The surface covered here is a patch on the hydrogenase maturation factor HypA from bacteria, a protein that helps deliver nickel to hydrogenase enzymes. The patch combines one face of a helix, which offers an aromatic ring and both charges, with a neighboring β-strand whose backbone is open to pairing. Greasy and acidic side chains alternate along that strand, and a lysine follows it. Structures and outcomes alike were computed by a prediction model, and no assay was run, so whether any of these designs binds is unknown.

Target sequence: MHELPVTESILTIALRYAEREHATSISDLYLVIGDLSSIVDESVQFYWDIISRDTIAEGATLHFERTPMQMVCFDCGKTYRPEPGTLSCPGCGSTIVQVAGGEDFRLEAITVEKDENTEKANEAAPSVDGVIEET

Starting binder, the first parent: QREIDFDYEWEEGGNGRAVAIIYEYEYDGETRRPIRAHIPLRRSFTEEDKEEFERRVEELRRRRRRRRQ

Co-folded model of the target and the binder:
């Protein structure tokens, strides 16, 4: 699986949320990576350093969280974490099983920096919902 | 030296569930301004998630009151 398209998607989503918050930069991104995703932190970091350049996400810290593999049994419906060496259902012994978790690669949260120089512009009524047309 | 405080704002998600954004503020005398926001991209909170989140916020507020200088 190519990490570039998913890293591009992460950037697009992060920029959209940061823009809605009128952020001046993105400082942190929190990524969830399933054990089965075949995604390597190093590869994501490599592409991130390239595609985030000249955006407000440049230089942001990526935080990687791993999630375990999960299976579902189609015979009994149990969801389980397989033991090393076997994928069979521990409840009924079936081999009619499928991956049910651990394939994720997603953006869980971001931390953004807001305004560094908006001291007095917002002193009045900070009513930002649904208005704001900037020039 | 800057003082940092935490607050949050509940925002309704597209499916009618709340999403909490956590803001950090900087105080400059009597005026506060947001300097950082933590934006979860989850589209919904369960009631359990909301209770846990509110408990954490309350703990942070208690610690801030104790360390008041």
């Amino acid at each position: 699986m190519h990490e570039l398209p998913v890293t591009e998607s992460i950037l697009t989503i992060a920029l959209r949320y940061a823009e809605r918050e009128h952020a001046t930069s993105i400082s942190d991104l929190y990524l969830v990576i399933g054990d089965l995703s075949s995604i390597v932190d190093e590869s994501v970091q490599f592409y991130w350093d390239i595609i985030s350049r000249d955006t407000i996400a440049e230089g942001a810290t990526l935080h990687f969280e791993r999630t375990p593999m999960q299976m579902v049994c189609f015979d009994c419906g149990k969801t389980y974490r397989p033991e090393p060496g076997t994928l069979s259902c521990p409840g009924c012994g079936s081999t009619i099983v499928q991956v049910a978790g651990g394939e994720d690669f997603r953006l869980e949260a971001i931390t953004v920096e807001k305004d560094e120089n908006t001291e007095k512009a917002n002193e009045a009524a900070p009513s930002v919902d649904g208005v704001i047309e900037e020039t | 030296q800057r003082e940092i405080d935490f607050d949050y704002e509940w925002e309704e998600g597209g499916n009618g569930r709340a999403v909490a954004i956590i803001y950090e503020y900087e105080y400059d005398g009597e005026t506060r301004r947001p300097i950082r926001a933590h934006i979860p991209l989850r589209r919904s909170f369960t009631e359990e998630d909301k209770e846990e989140f509110e408990r954490r916020v309350e703990e942070l507020r208690r610690r801030r009151r104790r360390r008041r200088q």

In the starting model, the binder's third strand ran along target residues Glu108 to Lys114, pairing backbone to backbone through Ile35, Ala37, Ile39 and Leu41. Ile39 and Leu41 also packed into the greasy part of the patch, Arg36 formed a salt bridge with target Glu113, and Glu11 on the first strand formed one with target Arg20.

## Trial 1: R36N + I39W

Arg36 packed on target Thr111 and Glu113 and formed a salt bridge with Glu113. Ile39, mid-strand, packed on target Glu21, Ile110 and Val112 while its backbone paired with Ile110. As a result of R36N + I39W, affinity toward the target was predicted to be lost, and the parent stayed. The model placed the variant without confidence, so its new contacts could not be read. Asparagine has no charge to offer Glu113, and tryptophan is much bulkier than isoleucine; either change could have contributed.

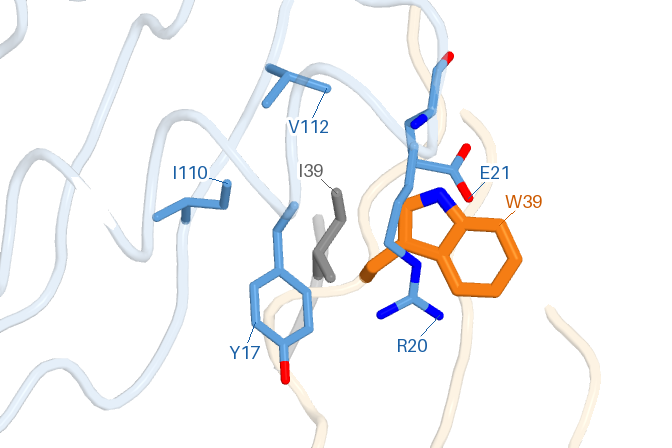
Close-up of I39W, with the variant laid onto the parent's pose: old side chain gray, new one orange, and target residues Tyr17, Arg20, Glu21, Ile110 and Val112 blue. In every panel, a dashed line is a polar contact in that particular model; the text goes by what most predictions agree on, which may be fewer bonds.

## Trial 2: R36V + L41E + R42K

This set removed the Arg36 charge again and changed the end of the same strand. There, Leu41 packed on target Tyr17, Leu107 and Ala109 with its backbone bonded to Glu108, and Arg42 packed on Glu108. The R36V + L41E + R42K variant was predicted to leave this binder less able to bind the target, so the parent was kept. Its pose was again unreliable. A plausible reason is that L41E put a negative charge into a greasy pocket close to the target's own Glu108, though the substitutions were not separated.

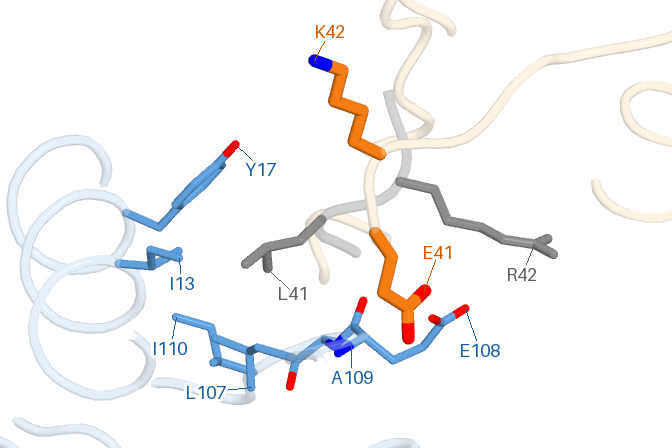
Close-up of L41E and R42K, with the variant laid onto the parent's pose, beside target residues Tyr17, Leu107, Glu108 and Ala109.

## Trial 3: A20G + Y23R

Both positions sat on the second strand. Ala20 had no steady contact with the target, while Tyr23 hydrogen-bonded to target Glu21 and packed on Lys114. Introduced into the binder, A20G + Y23R gave a predicted affinity that was improved, and the variant became the new parent. Arg23 now packed on Glu21 and formed a salt bridge with it, at the price of lying near the like-charged Lys114. The opposite charge facing Glu21 probably helped, but the whole pose shifted and A20G was not tested alone.

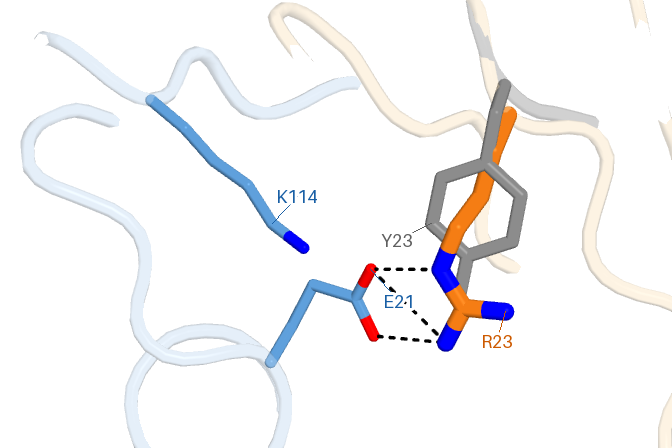
Close-up of Y23R beside target residues Glu21 and Lys114.

## Trial 4: H38E + P40F

Both substitutions fell on the third strand. His38 packed on target Tyr30 and hydrogen-bonded to Thr111; Pro40 only grazed Glu108 and Ala109. What happened to predicted binding with H38E + P40F was that it went up, and the variant became the parent. Phe40 packed on Ala109, whereas Glu38 made only slight contact with Ile110 and Thr111. The pose also moved: Glu11 bridged to Arg20, and Val19 and Ile39 packed on Tyr17, while Ile39 lost Val112 and Leu41 lost Ala109. The larger greasy surface of Phe40 may have outweighed the lost histidine contacts.

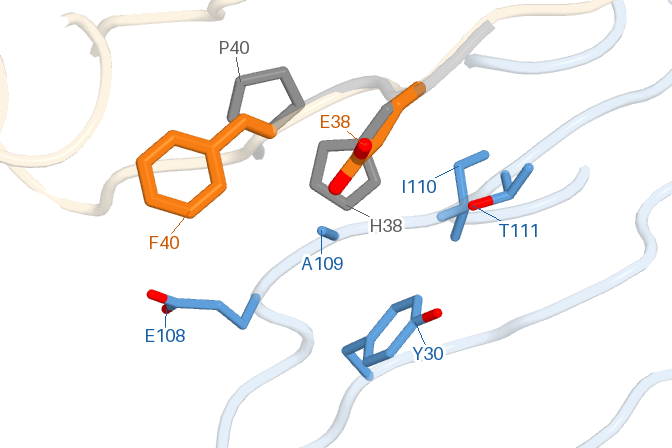
Close-up of H38E and P40F beside target residues Tyr30, Glu108, Ala109, Ile110 and Thr111.

## Trial 5: R23T + A37G + I39Q

Arg23 held its salt bridge with target Glu21. Ala37 contributed a backbone hydrogen bond to Val112, and Ile39 packed on Tyr17, Glu21 and Ile110 while its backbone paired with Ile110. As a result of R23T + A37G + I39Q, affinity toward the target was predicted to be lost by a wide margin, and the parent stayed. No trustworthy pose emerged. The set removed a charge facing Glu21 and put a polar side chain where a greasy one had packed, which may explain the drop, but the shares cannot be divided.

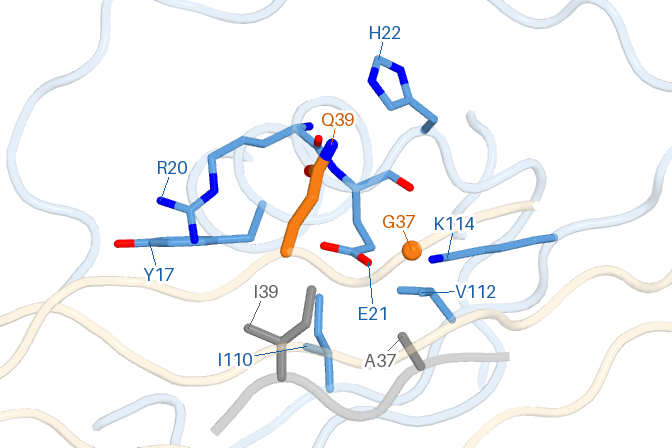
Close-up of I39Q and A37G, with the variant laid onto the parent's pose, beside target residues Tyr17, Glu21, Ile110, Val112 and Lys114.

## Trial 6: G13E + A37S

Gly13, near the end of the first strand, had no steady contact with the target. Ala37 bonded to target Val112 through its backbone alone. The G13E + A37S variant was predicted to leave this binder far better able to bind the target, and it became the parent. Ser37 kept the backbone bond, packed on Glu21, and added hydrogen bonds to Glu21 and Lys114; Glu13 came only lightly against Tyr17. The pose shifted, bringing Glu9 into a salt bridge with Arg20. The small polar serine probably suited its charged neighbors, though G13E may have shared in the gain.

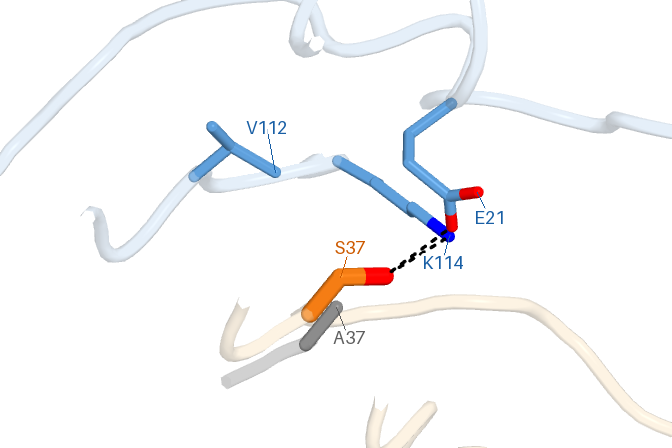
Close-up of A37S, with the old binder laid onto the new pose, beside target residues Glu21, Val112 and Lys114.

## Trial 7: E11Y + R43Y

Glu11 formed a salt bridge with target Arg20. Arg43, in the loop after the third strand, bridged to Asp104 but also lay near the like-charged Arg106. Introduced into the binder, E11Y + R43Y gave a predicted affinity that was badly compromised, and the parent stayed. The model did not settle on a dependable pose. Tyrosine carries no charge to answer either Arg20 or Asp104, so losing one or both salt bridges is a reasonable suspicion.

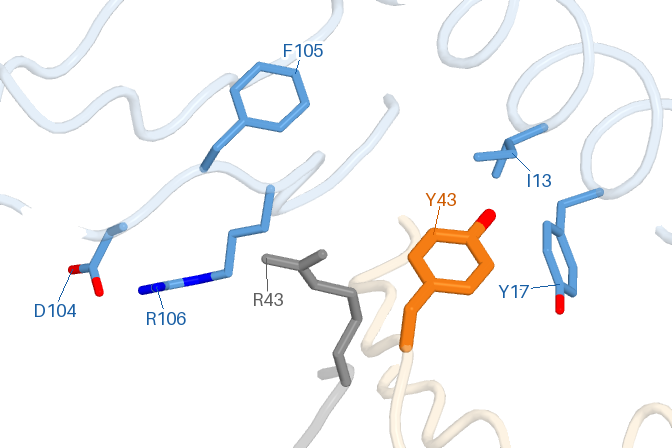
Close-up of R43Y beside target residues Asp104, Phe105 and Arg106.

## Trial 8: I35V + R43E

Ile35 paired with target Lys114 through its backbone, and Arg43 again started from its salt bridge with Asp104. What happened to predicted binding with I35V + R43E was that it stayed put, so the parent was retained. Val35 preserved the backbone bond, as expected of a similar greasy residue, while Glu43 had no steady contact in a slightly different pose. The bridge to Asp104 therefore looked dispensable, which shifts suspicion for the previous loss toward E11Y without proving it.

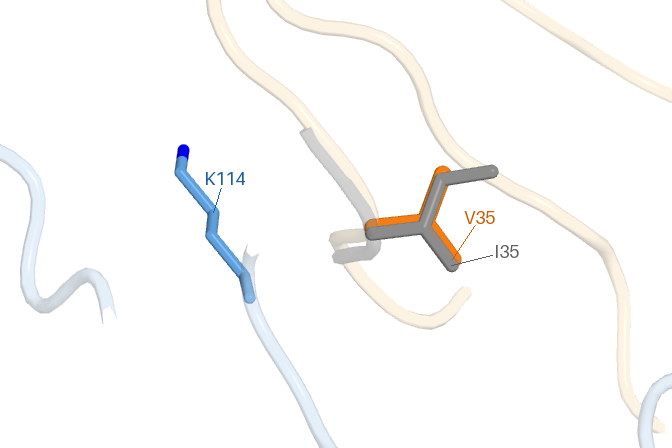
Close-up of I35V, with the old binder laid onto the new pose, beside target residue Lys114.

## Trial 9: D7E + S37A

Asp7, on the first strand, had no steady contact with the target. Ser37 hydrogen-bonded to target Glu21 and Lys114, packed on Glu21 and paired with Val112. As a result of D7E + S37A, affinity toward the target was predicted to be lost, again by a wide margin, and the parent stayed. Ala37 kept only the backbone bond to Val112. The pose shifted, and Arg23 moved from near Lys114 to near Arg20, another like charge. Alanine cannot hydrogen-bond through its side chain, which probably mattered, although D7E was present too.

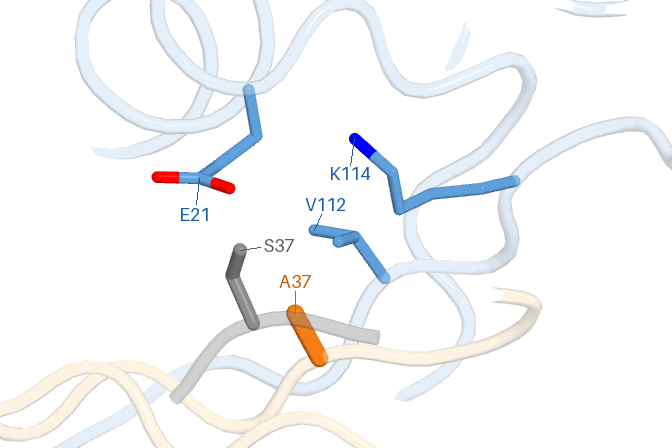
Close-up of S37A beside target residues Glu21, Val112 and Lys114.

## Trial 10: E3T + L41P + R64Y

Glu3 on the first strand and Arg64 on the helix had no steady contacts. Leu41 packed on target Tyr17 and Leu107 and bonded to Glu108 through its backbone. The E3T + L41P + R64Y variant was predicted to leave this binder better able to bind the target, and it became the parent. Thr3 packed on Ile132 and Tyr64 on Val131, reaching the target's C-terminal tail. Pro41 kept the greasy packing but lost the backbone bond, and Glu13 gained a salt bridge with Arg20. The added tail contacts may have offset that lost bond.

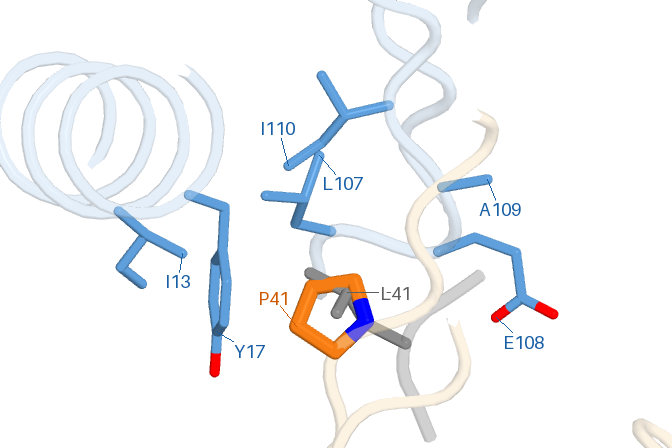
Close-up of L41P beside target residues Tyr17, Leu107, Glu108, Ala109 and Ile110.

## Trial 11: T3E + R23Y

Thr3 packed on target Ile132; Arg23 packed on Glu21 and held its salt bridge there, still near Lys114. Introduced into the binder, T3E + R23Y gave a predicted affinity that was compromised, so the parent was kept. Glu3 had no steady contact, and Tyr23 still packed on Glu21 but without the salt bridge. Glu9 also lost its bridge to Arg20. Fewer charge pairings offer a likely reason, with the loss at Ile132 a possible second.

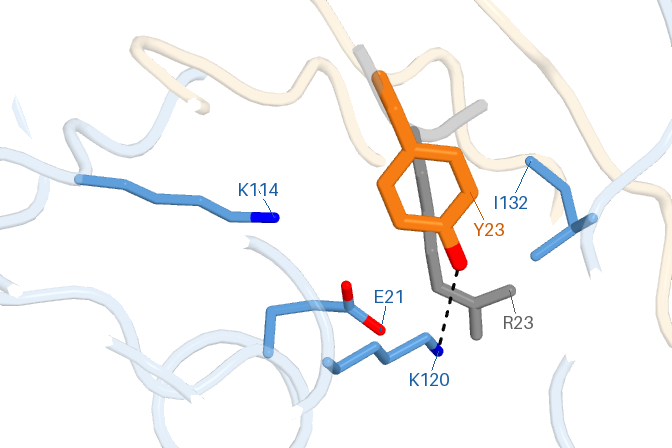
Close-up of R23Y beside target residues Glu21 and Lys114.

## Trial 12: D5R + R68L

Asp5 lightly touched the target tail around Ser127 and Val128, and Arg68 on the helix packed on Ile132. What happened to predicted binding with D5R + R68L was that it stayed put, and the parent remained. Arg5 packed on Val128, and Leu68 still packed on Ile132. New backbone bonds from Glu30 to Ala121 and Arg32 to Glu119 brought no predicted gain, for reasons the contacts do not show.

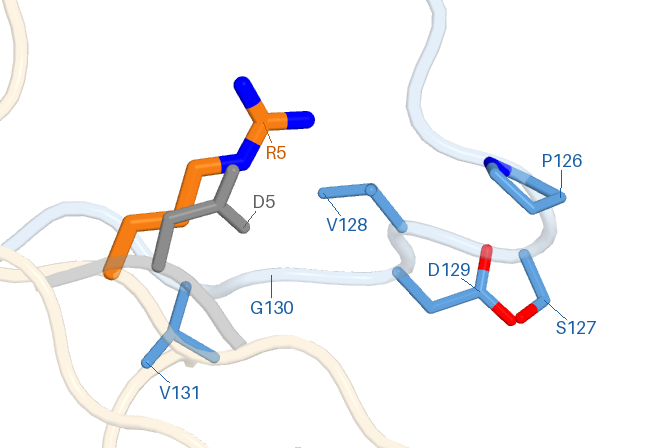
Close-up of D5R beside target residues Pro126, Ser127, Val128 and Val131.

## Trial 13: E13L + S37M

Glu13 hydrogen-bonded to target Tyr17, packed on it, and formed a salt bridge with Arg20. Ser37 held its hydrogen bonds to Glu21 and Lys114 and its backbone pairing with Val112. As a result of E13L + S37M, affinity toward the target was predicted to be lost, and heavily; the parent stayed. Leu13 had no steady contact, and Met37 packed on Glu21 and Val112 without the hydrogen bonds. Greasy side chains could not replace those polar interactions, which probably explains much of the drop.

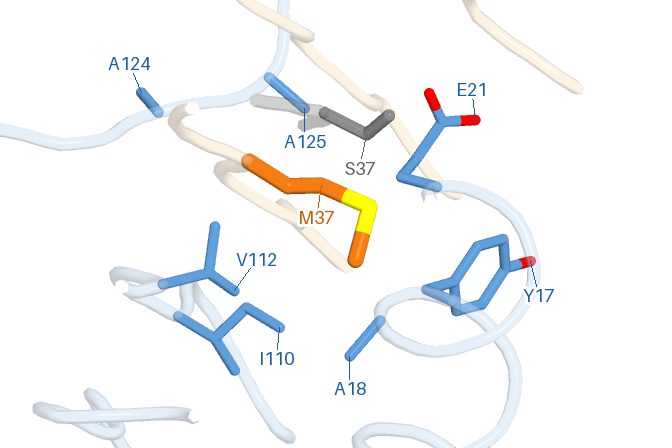
Close-up of S37M beside target residues Tyr17, Glu21, Ile110 and Val112.

## Trial 14: T3R + E30D

Thr3 packed on target Ile132, while Glu30, in a loop, had no steady contact. The T3R + E30D variant was predicted to leave this binder just as able to bind the target, so the parent was retained. Arg3 packed on Val131 instead, Tyr64 lost its own packing there, and Asp30 remained without contact. One tail contact may simply have replaced another.

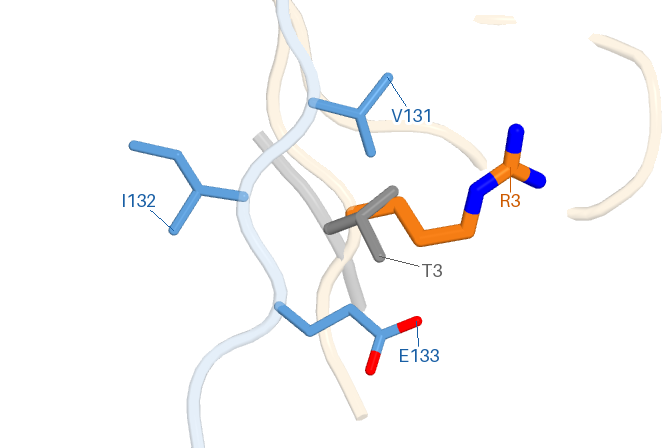
Close-up of T3R beside target residues Val131, Ile132 and Glu133.

## Trial 15: R2H + I4V + I21M

Arg2 brushed target Glu133, Ile4 packed on the same residue, and Ile21 on the second strand packed on Glu21. Introduced into the binder, R2H + I4V + I21M gave a predicted affinity that was severely compromised, and the parent stayed. None of the new side chains kept a steady contact. The pose shifted, and Thr3, Ile39 and Pro41 lost packing on Ile132, Ile110 and Leu107 respectively. The loss of packing fits the result, but which substitution set it off is unclear.

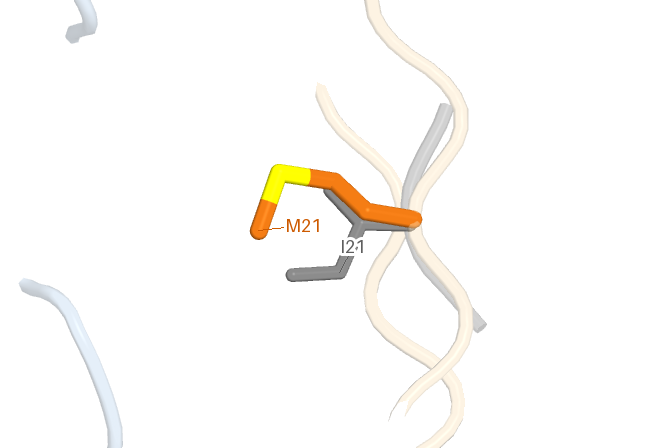
Close-up of I21M, with the old binder laid onto the new pose; no target residue lay close enough to be drawn.

## Trial 16: R23L + E38H + P41L

Arg23 held its salt bridge with target Glu21, Glu38 lightly touched Ile110 and Thr111, and Pro41 packed on Tyr17 and Leu107. What happened to predicted binding with R23L + E38H + P41L was that it went down sharply, leaving the parent in place. His38 hydrogen-bonded to Thr111, and Leu41 kept its packing and regained the backbone bond to Glu108. Leu23, however, barely reached Glu21, and Glu11 and Glu13 lost their bridges to Arg20. The lost charge pairings probably outweighed the new contacts.

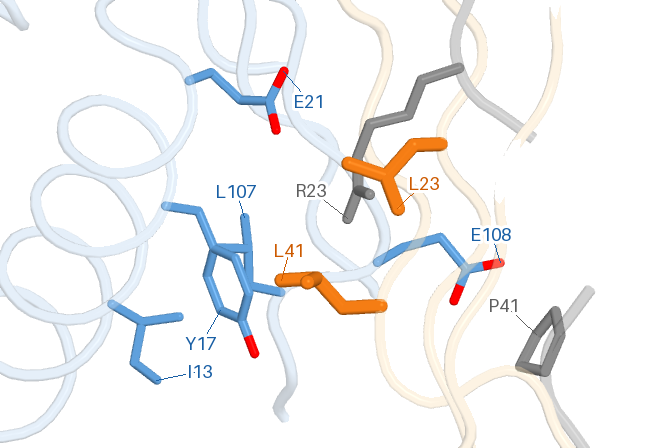
Close-up of P41L and R23L, with the old binder laid onto the new pose, beside target residues Tyr17, Glu21, Leu107 and Glu108.

## The best design

The E3T + L41P + R64Y variant from Trial 10 finished as the overall best, predicted to bind far better than the starting design. It also carried G13E, A20G, Y23R, A37S, H38E and P40F.

Final binder: QRTIDFDYEWEEEGNGRAVGIIREYEYDGETRRPIRSEIFPRRSFTEEDKEEFERRVEELRRRYRRRRQ

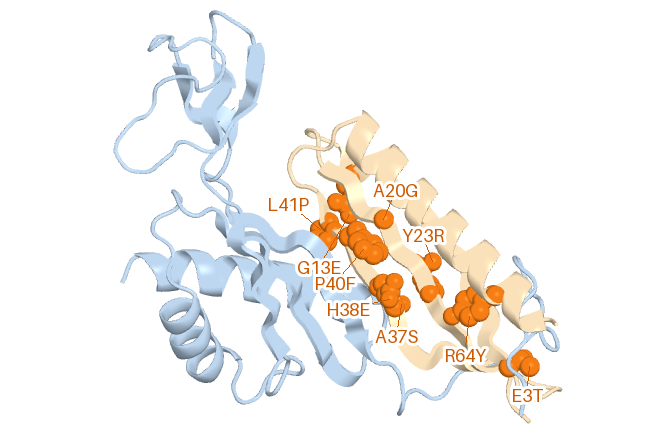
The whole final complex, with the target pale blue, the binder pale orange, and the side chains that differ from the starting design shown as orange spheres.

## What this target wants from a binder

The predictions favored acids facing target Arg20, at binder positions 9, 11 and 13. Replacing Glu11 with tyrosine or Glu13 with leucine came with large predicted losses, though always alongside another change. Opposite Glu21 they favored arginine at position 23: threonine, tyrosine and leucine there all belonged to weaker variants. Arg36, facing Glu113, showed the same tendency against asparagine and valine.

Position 37 seemed to want a small side chain that can hydrogen-bond. Serine arrived with a large predicted gain, while glycine, alanine and methionine all appeared in variants predicted to be much worse. Position 39 favored isoleucine against the greasy patch, since tryptophan and glutamine both came with losses. Position 41 packed there as either leucine or proline, but glutamate appeared in a losing set.

Along the target's tail, light packing from positions 3 and 64 may help. Threonine or arginine at position 3 was tolerated, as was arginine at 5 or leucine at 68. Position 43 appeared free to lose its charge pairing. The main things to avoid were uncharged side chains facing Arg20 or Glu21, and charged or polar ones within the greasy patch. Because substitutions were always made in groups, each of these preferences remains a prediction best tested one position at a time.